A phenylalanine juts from a β-strand of the target, a DUF1893 domain-containing protein from Bacillota, offering its ring amid a site made of strands, helices and loops. The binder that covers it is a nanobody. Every structure and binding effect described here is predicted by computation, and none has been measured in a laboratory.

The target sequence: MKDLELAKESLIQRDLTIAIAKEDKIIFTSTDKGIKPIYTAVLELKEDLRGASIADRVIGRAAAILCKYAGIRKLYTKLISDEAIKILENGSISFFYDESSPYIKNRDKTDMCPVEKLSQEVESPEELIQKISEFLDRMKQRA

The starting nanobody: EVQLVESGGGLVQAGGSLRLSCVASGITSSTNQMAWYRQPPGNERDWVATIKGSRTSYADSVKGRFTVSRDNAKNTLYLQMNSLEPEDTATYYCWDFNNSIWGQGTLVTVSS

Modelled complex:
Amino acid sequence: MKDLELAKESLIQRDLTIAIAKEDKIIFTSTDKGIKPIYTAVLELKEDLRGASIADRVIGRAAAILCKYAGIRKLYTKLISDEAIKILENGSISFFYDESSPYIKNRDKTDMCPVEKLSQEVESPEELIQKISEFLDRMKQRA
Amino acid sequence: EVQLVESGGGLVQAGGSLRLSCVASGITSSTNQMAWYRQPPGNERDWVATIKGSRTSYADSVKGRFTVSRDNAKNTLYLQMNSLEPEDTATYYCWDFNNSIWGQGTLVTVSS
């Protein structure tokens, strides 16, 4: 539980979007929004995420699948979607949240988050990772 | 200061039942999110169940056999454990997420 407390405190005190802790150390942080931070952490840290604790401002279905795939053991979030709860509630990840919502909205709060929509079509973590890669590539081309 | 005290552990035969209690004292903030964990001998603490308001969540290994509940008037968290197996042998801890505190634990031994 010390790692989860460290991650949560870092998230709040440093105004981060994500903080990941393991073995009494912060091993990843970001202020970027959306799926990119957790996706990047999964690809770059790989086995170092096994048993880690994560604090994230918003957890949707895609992020929950990635957390299970990475072997995360403890999770805190300020906002969680009902679909993410369904992914997490009967597994091995202990999770805590401040508020829940039927789904995660886009940044304008006018529709469902694009990654939330995309994740509903996915049956496996490997397929999800590929679709997120394609999504992020499209976002780079628009910037 | 918030303190948690577990009780109800003991020796039980496989297939038996126990009910654990976790009494909270000194609460000055919401204890809306509480959890049970267990530490088998020689192993790390594993998540068992969480309760937030009326919502409960369970580890796969205990689903259908264990039930977490809370009596807010008594500031007490319960874990009803049915169909106990030797693999359920562990020290059981309650955890208050809001206050970031553990109880001292109560030992459950399930004999075959």

Residues are numbered sequentially along each chain, not by an antibody scheme. The phenylalanine is the target's Phe96, and the binder's Gln33, Ala35, Thr50, Trp95 and Phe97 surround it. Each variant is built on and compared with the reference, meaning the best design so far.

Should Ser54Asp and Ala59His, made together in CDR2, be avoided? No, they boost predicted binding. Binder Ala59 only grazes the target's Gly91, whereas the larger histidine rests against Ser92 in the same loop. Position 54 makes no lasting target contact as either residue. The added packing is a plausible cause, but neither mutation is tested alone. Both enter the reference.

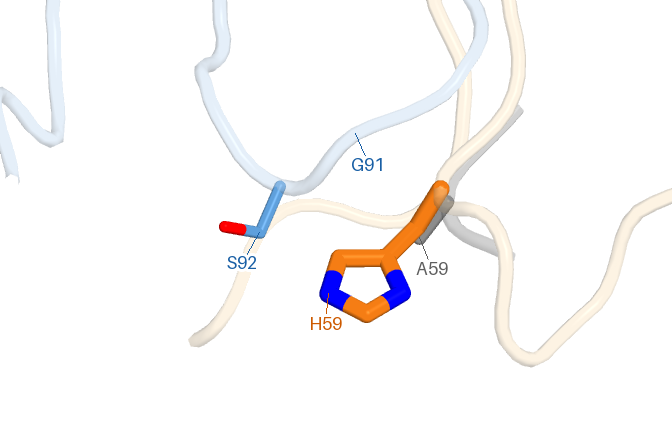
Ala59His beside target Gly91 and Ser92, with the old side chain in gray, the new one in orange and the target's residues in blue. Only one of the repeated predictions is pictured each time, with dashes for its possible hydrogen bonds; the text goes by what most predictions agree on, which may be fewer bonds.

Does Ser57Ala cost us anything in binding to the target? No, the model shows a gain. This CDR2 position lies against the target's Glu89 and Phe95 before and after, so the contacts alone do not explain it. Perhaps a methyl group suits a spot beside an aromatic ring better than a hydroxyl, which is costly to bury without a partner. Ala57 is carried forward.

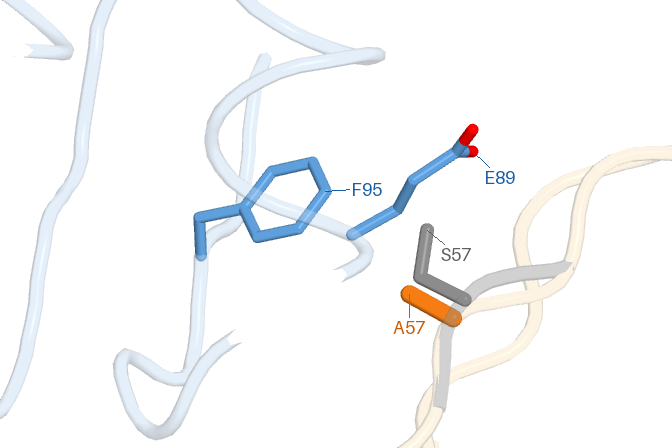
Ser57Ala with target Glu89 and Phe95.

What is the call on Gln33Trp: keep, cut, or indifferent? Cut; predicted binding worsens sharply. In CDR1, Gln33 leans on the target's Phe96 and hydrogen-bonds to the backbone of its Tyr97. With tryptophan, the nanobody cannot be placed reliably, so its new contacts are unknown. A bulky, rigid indole probably cannot reproduce the bond made by the slender amide.

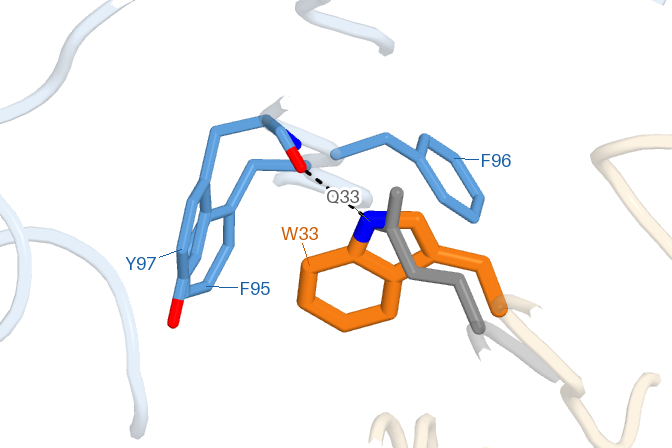
Gln33Trp with target Phe95, Phe96 and Tyr97.

Which label fits Trp95Phe: beneficial, detrimental, or neutral? Neutral, as computed. Either ring at this CDR3 position touches the target's Met1 and Phe96, suggesting that the smaller aromatic supplies enough surface. With no clear gain, the reference retains Trp95.

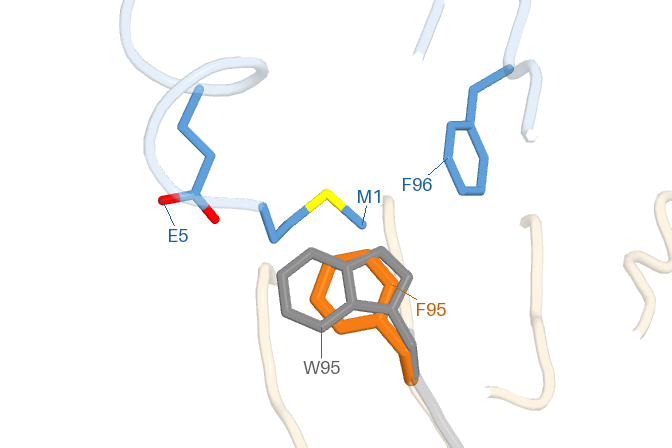
Trp95Phe with target Met1, Glu5 and Phe96.

Should the pair Thr50Met and Phe97Met be avoided? Yes, modelled binding drops steeply. Thr50 in CDR2 touches the target's Phe96, while Phe97 in CDR3 nestles against the target's Lys8, Tyr76 and Phe96. The variant has no dependable binding arrangement. Methionine may crowd position 50 or poorly replace a flat ring among aromatic neighbours at 97, but the two effects cannot be separated.

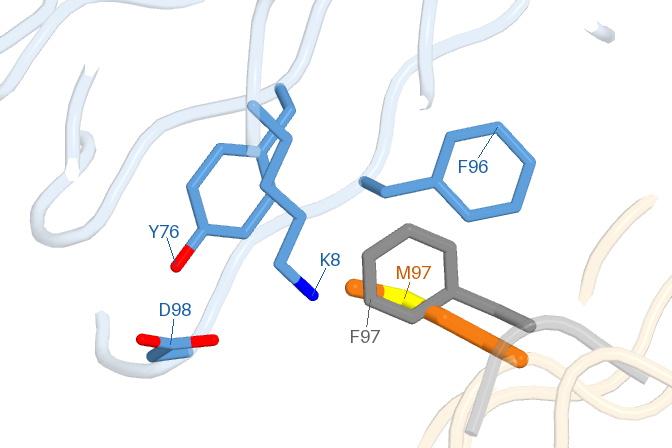
Phe97Met with target Lys8, Tyr76, Phe96 and Asp98.

Is there a cost to combining Gln33Glu with Arg55Lys? Yes, much of the predicted binding is lost, and the placement becomes uncertain. In the current reference, Arg55 of CDR2 forms a salt bridge with the target's Asp82 and lies against its Ile85. Lysine preserves the charge but lacks arginine's broad, flat tip. Glutamate preserves Gln33's shape but cannot donate a hydrogen bond, which may matter at the target's Tyr97 backbone. Either mutation could be responsible.

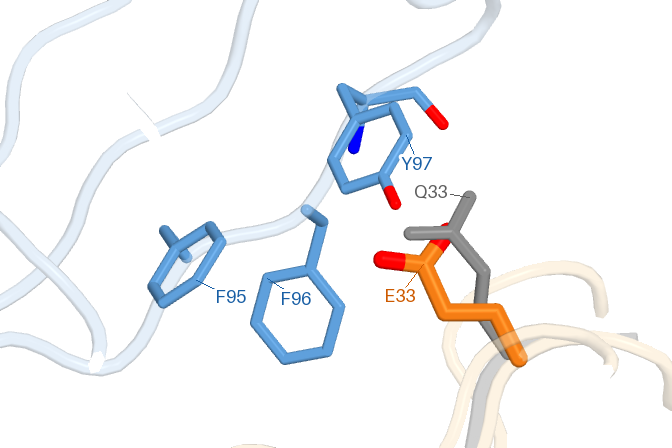
Gln33Glu, overlaid on the reference pose, with target Phe95, Phe96 and Tyr97.

Gln33Pro with Ser100Thr: keep, cut, or indifferent? Cut; binding is expected to be far weaker, and no convincing complex emerges. Proline removes the amide that reaches the target's Tyr97 and also constrains the binder's backbone. In CDR3, binder Ser100 hydrogen-bonds to the target's Glu5, and threonine retains a hydroxyl that might do likewise. Proline is therefore the likelier culprit, though that is only an inference.

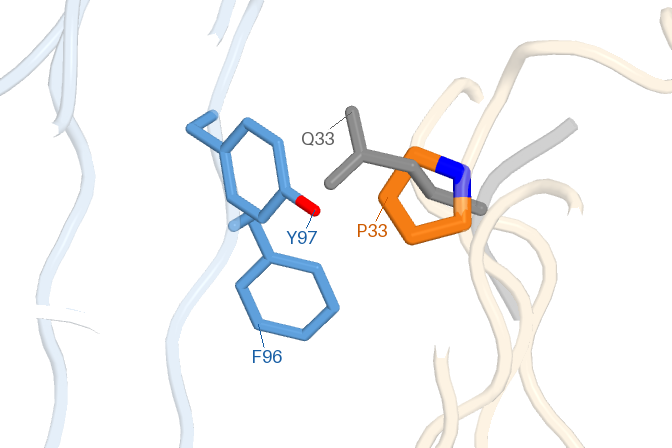
Gln33Pro, overlaid on the reference pose, with target Phe96 and Tyr97.

Is Arg55Tyr beneficial, detrimental, or neutral? Strongly detrimental in the prediction, which no longer settles on a trustworthy pose. Tyrosine could in principle cover the target's Ile85, but it has no positive charge to offer Asp82. This single mutation shows that position 55 matters, although it does not distinguish arginine's charge from its shape.

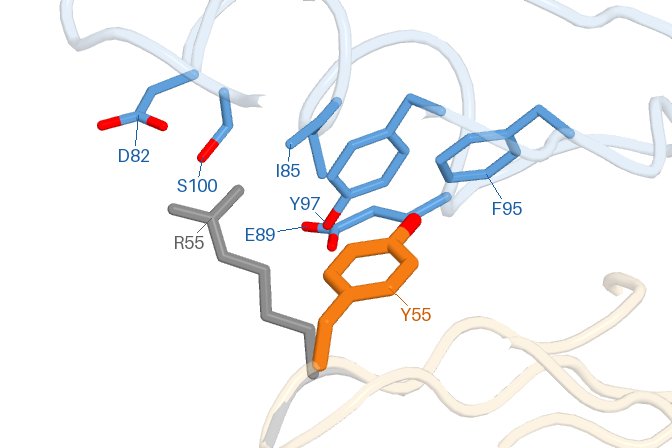
Arg55Tyr, overlaid on the reference pose, with target residues including Asp82, Ile85 and Tyr97.

Should we steer clear of Gln33Ser with Arg55Leu? Yes, computed binding falls a long way, leaving the geometry of the complex in doubt. Serine is polar but probably too short to reach the target's Tyr97 backbone while covering Phe96. Leucine might suit the target's Ile85 but cannot pair with Asp82. How the loss divides between them is unknown.

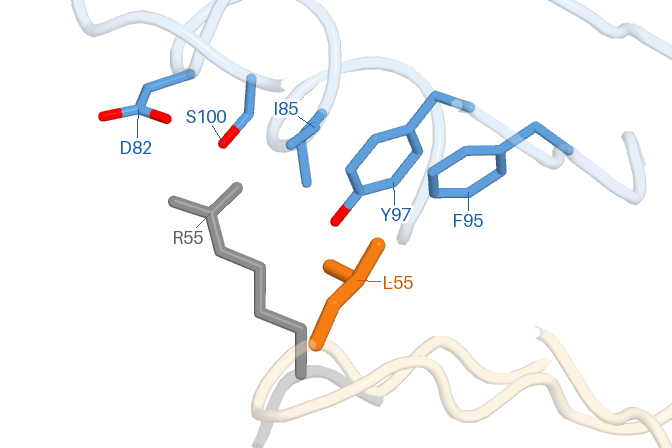
Arg55Leu, overlaid on the reference pose, with target residues including Asp82, Ile85 and Phe95.

Does Gln33Leu on its own cost us anything? Yes, a great deal of predicted binding, and again the nanobody has no reliable placement. Leucine is close to glutamine in size and should be comfortable beside the target's Phe96, but its side chain cannot hydrogen-bond to Tyr97. Together with the tryptophan result, this suggests that hydrophobic contact cannot replace a well-positioned amide.

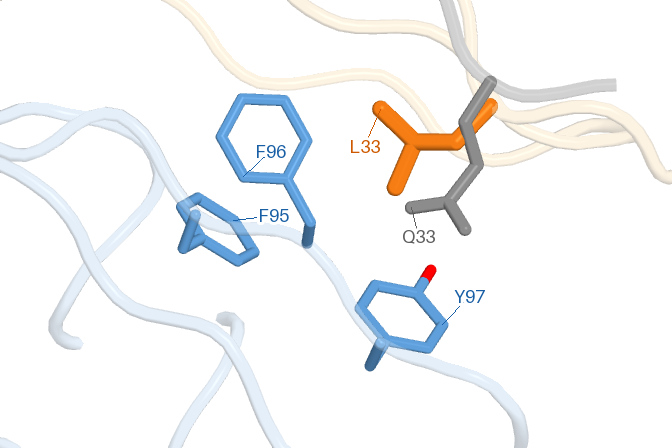
Gln33Leu with target Phe95, Phe96 and Tyr97.

Is Ala57Asn one to keep, one to cut, or a matter of indifference? Cut; modelled binding worsens. Asparagine still meets the target's Glu89 and Phe95, so no lost contact here accounts for the decline. Alanine now outperforms both serine and asparagine, consistent with a snug spot where polar groups give up water and get little in return.

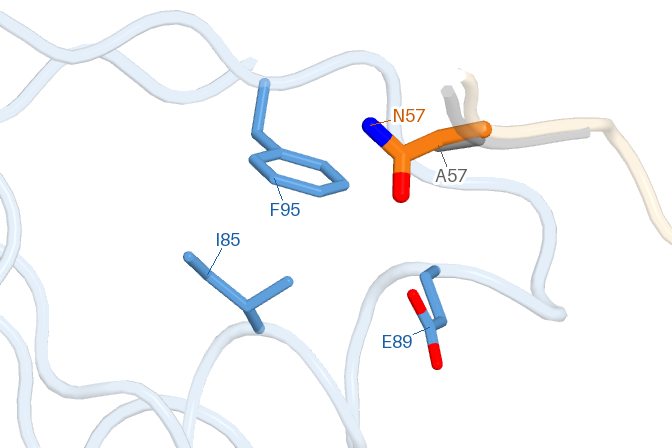
Ala57Asn with target Ile85, Glu89 and Phe95.

Which describes Thr50Val with Ser100Val: beneficial, detrimental, or neutral? Detrimental by a wide predicted margin, with no credible pose to inspect. Each mutation removes a binder hydroxyl. Valine mimics Thr50's shape beside the target's Phe96, but at position 100 it cannot maintain the hydrogen bond to the target's Glu5. That bond is a tempting explanation, yet neither position is varied alone.

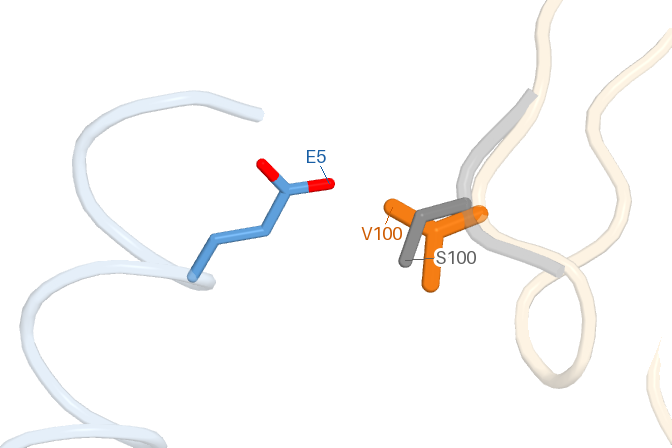
Ser100Val, overlaid on the reference pose, with target Glu5.

Should Lys52Val and Thr56Tyr, both in CDR2, be avoided? As a pair, yes; expected binding drops heavily. Binder Lys52 runs alongside the target's Tyr97 and hydrogen-bonds to its backbone. Valine keeps the contact but loses the bond. Position 56 only brushes the target's Glu89 as either residue. The visible loss is at 52, although the new tyrosine may carry a penalty of its own.

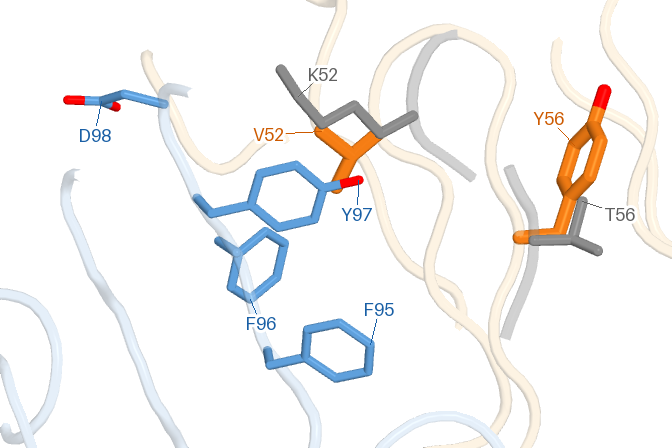
Lys52Val and Thr56Tyr with target Phe95, Phe96, Tyr97 and Asp98.

Do Met34Leu and Lys52Tyr cost us any binding? No, together they are predicted to gain it. Binder Tyr52 lies against the target's Phe95 as well as Tyr97, and hydrogen-bonds to the backbone of Phe95 in place of Tyr97. Nearby, the binder's Tyr37 regains the packing against target Ser94 seen in the starting design. Position 34 in CDR1 has no persistent target contact before or after. Aromatic packing combined with a backbone bond plausibly explains the gain, though leucine could help indirectly. Both mutations join the reference.

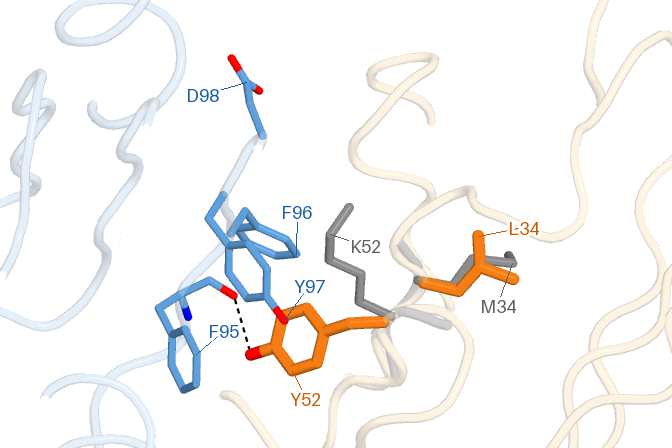
Lys52Tyr and Met34Leu with target Phe95, Phe96, Tyr97 and Asp98.

What is the call on Ala35Ile with Tyr58Arg: keep, cut, or indifferent? Cut; computed binding is far worse. Ile35 in CDR1 still touches the target's Phe96, and Arg58 in CDR2 preserves the main-chain hydrogen bond with the target's Glu89. The losses lie elsewhere: binder Tyr37 and Thr50 stop packing against target Ser94 and Phe96, respectively, and binder Lys63 loses its hydrogen bond to target Asn90. Extra bulk at 35 may wedge the surfaces apart, but arginine could also contribute.

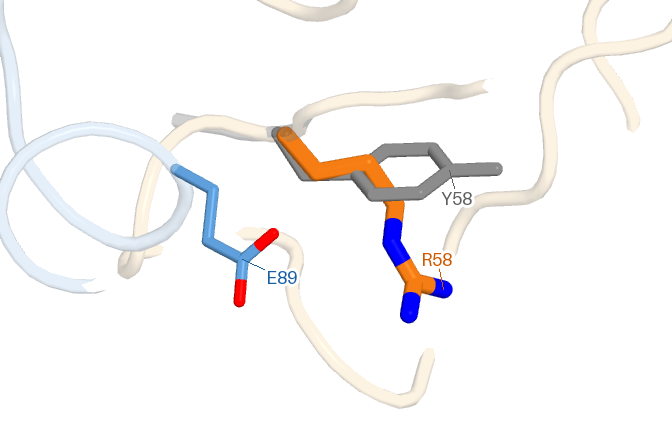
Tyr58Arg with target Glu89.

Is Arg55Lys alone beneficial, detrimental, or neutral? Markedly detrimental, according to the model. Lysine keeps the salt bridge with the target's Asp82 but gives up the contact with Ile85, and binder Tyr37 loses its packing against target Ser94. Charge alone thus appears insufficient. Arginine's reach and flat guanidinium group probably let it serve both the acidic and the hydrophobic neighbour, as neither lysine nor tyrosine can.

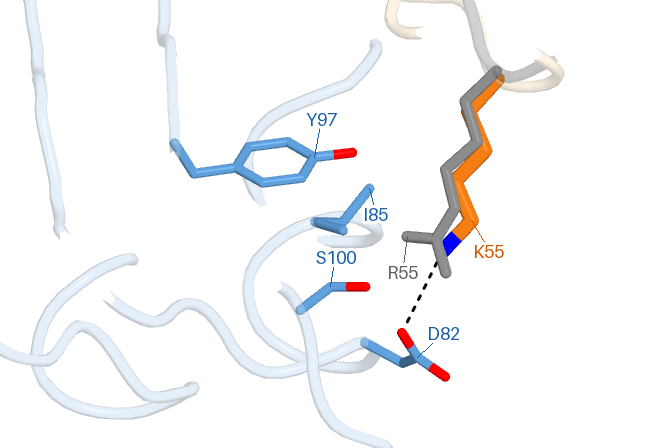
Arg55Lys with target Asp82, Ile85, Tyr97 and Ser100.

The best design overall carries Met34Leu, Lys52Tyr, Ser54Asp, Ser57Ala and Ala59His. It is predicted to bind far better than the starting nanobody, and its interface is modelled with confidence.

Its sequence: EVQLVESGGGLVQAGGSLRLSCVASGITSSTNQLAWYRQPPGNERDWVATIYGDRTAYHDSVKGRFTVSRDNAKNTLYLQMNSLEPEDTATYYCWDFNNSIWGQGTLVTVSS

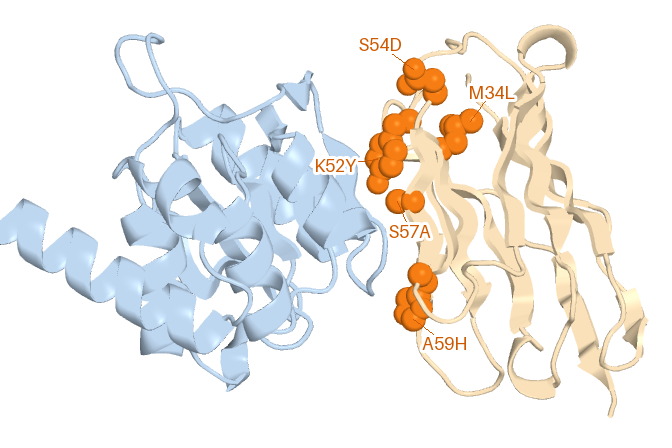
The whole final complex, with the target in pale blue, the binder in pale orange and the side chains that differ from the start as orange spheres.

For this target, the predictions favor a binder that encloses Phe96 and hydrogen-bonds to the backbone on either side of it. That calls for glutamine at binder position 33 and, at 52, a side chain that both packs and bonds, with tyrosine doing best when accompanied by Leu34. Position 95 accepts tryptophan or phenylalanine. The binder's small Ala35 and Thr50 and aromatic Phe97 complete the enclosure and seem worth preserving, as does its Ser100 opposite target Glu5, although the evidence for these comes only from paired mutations.

Along the target's neighbouring helix and loop, the predictions favor arginine at binder position 55 to span Asp82 and Ile85, a small nonpolar residue at 57, and histidine at 59, tested only alongside Asp54. The binder's framework adds Tyr37 and Trp47 around target Ser94 and Asp46 against target Arg73, all left unvaried. The predictions discourage replacing the amide at 33, putting polar groups at 57, and assuming that a matching charge can stand in for arginine at 55.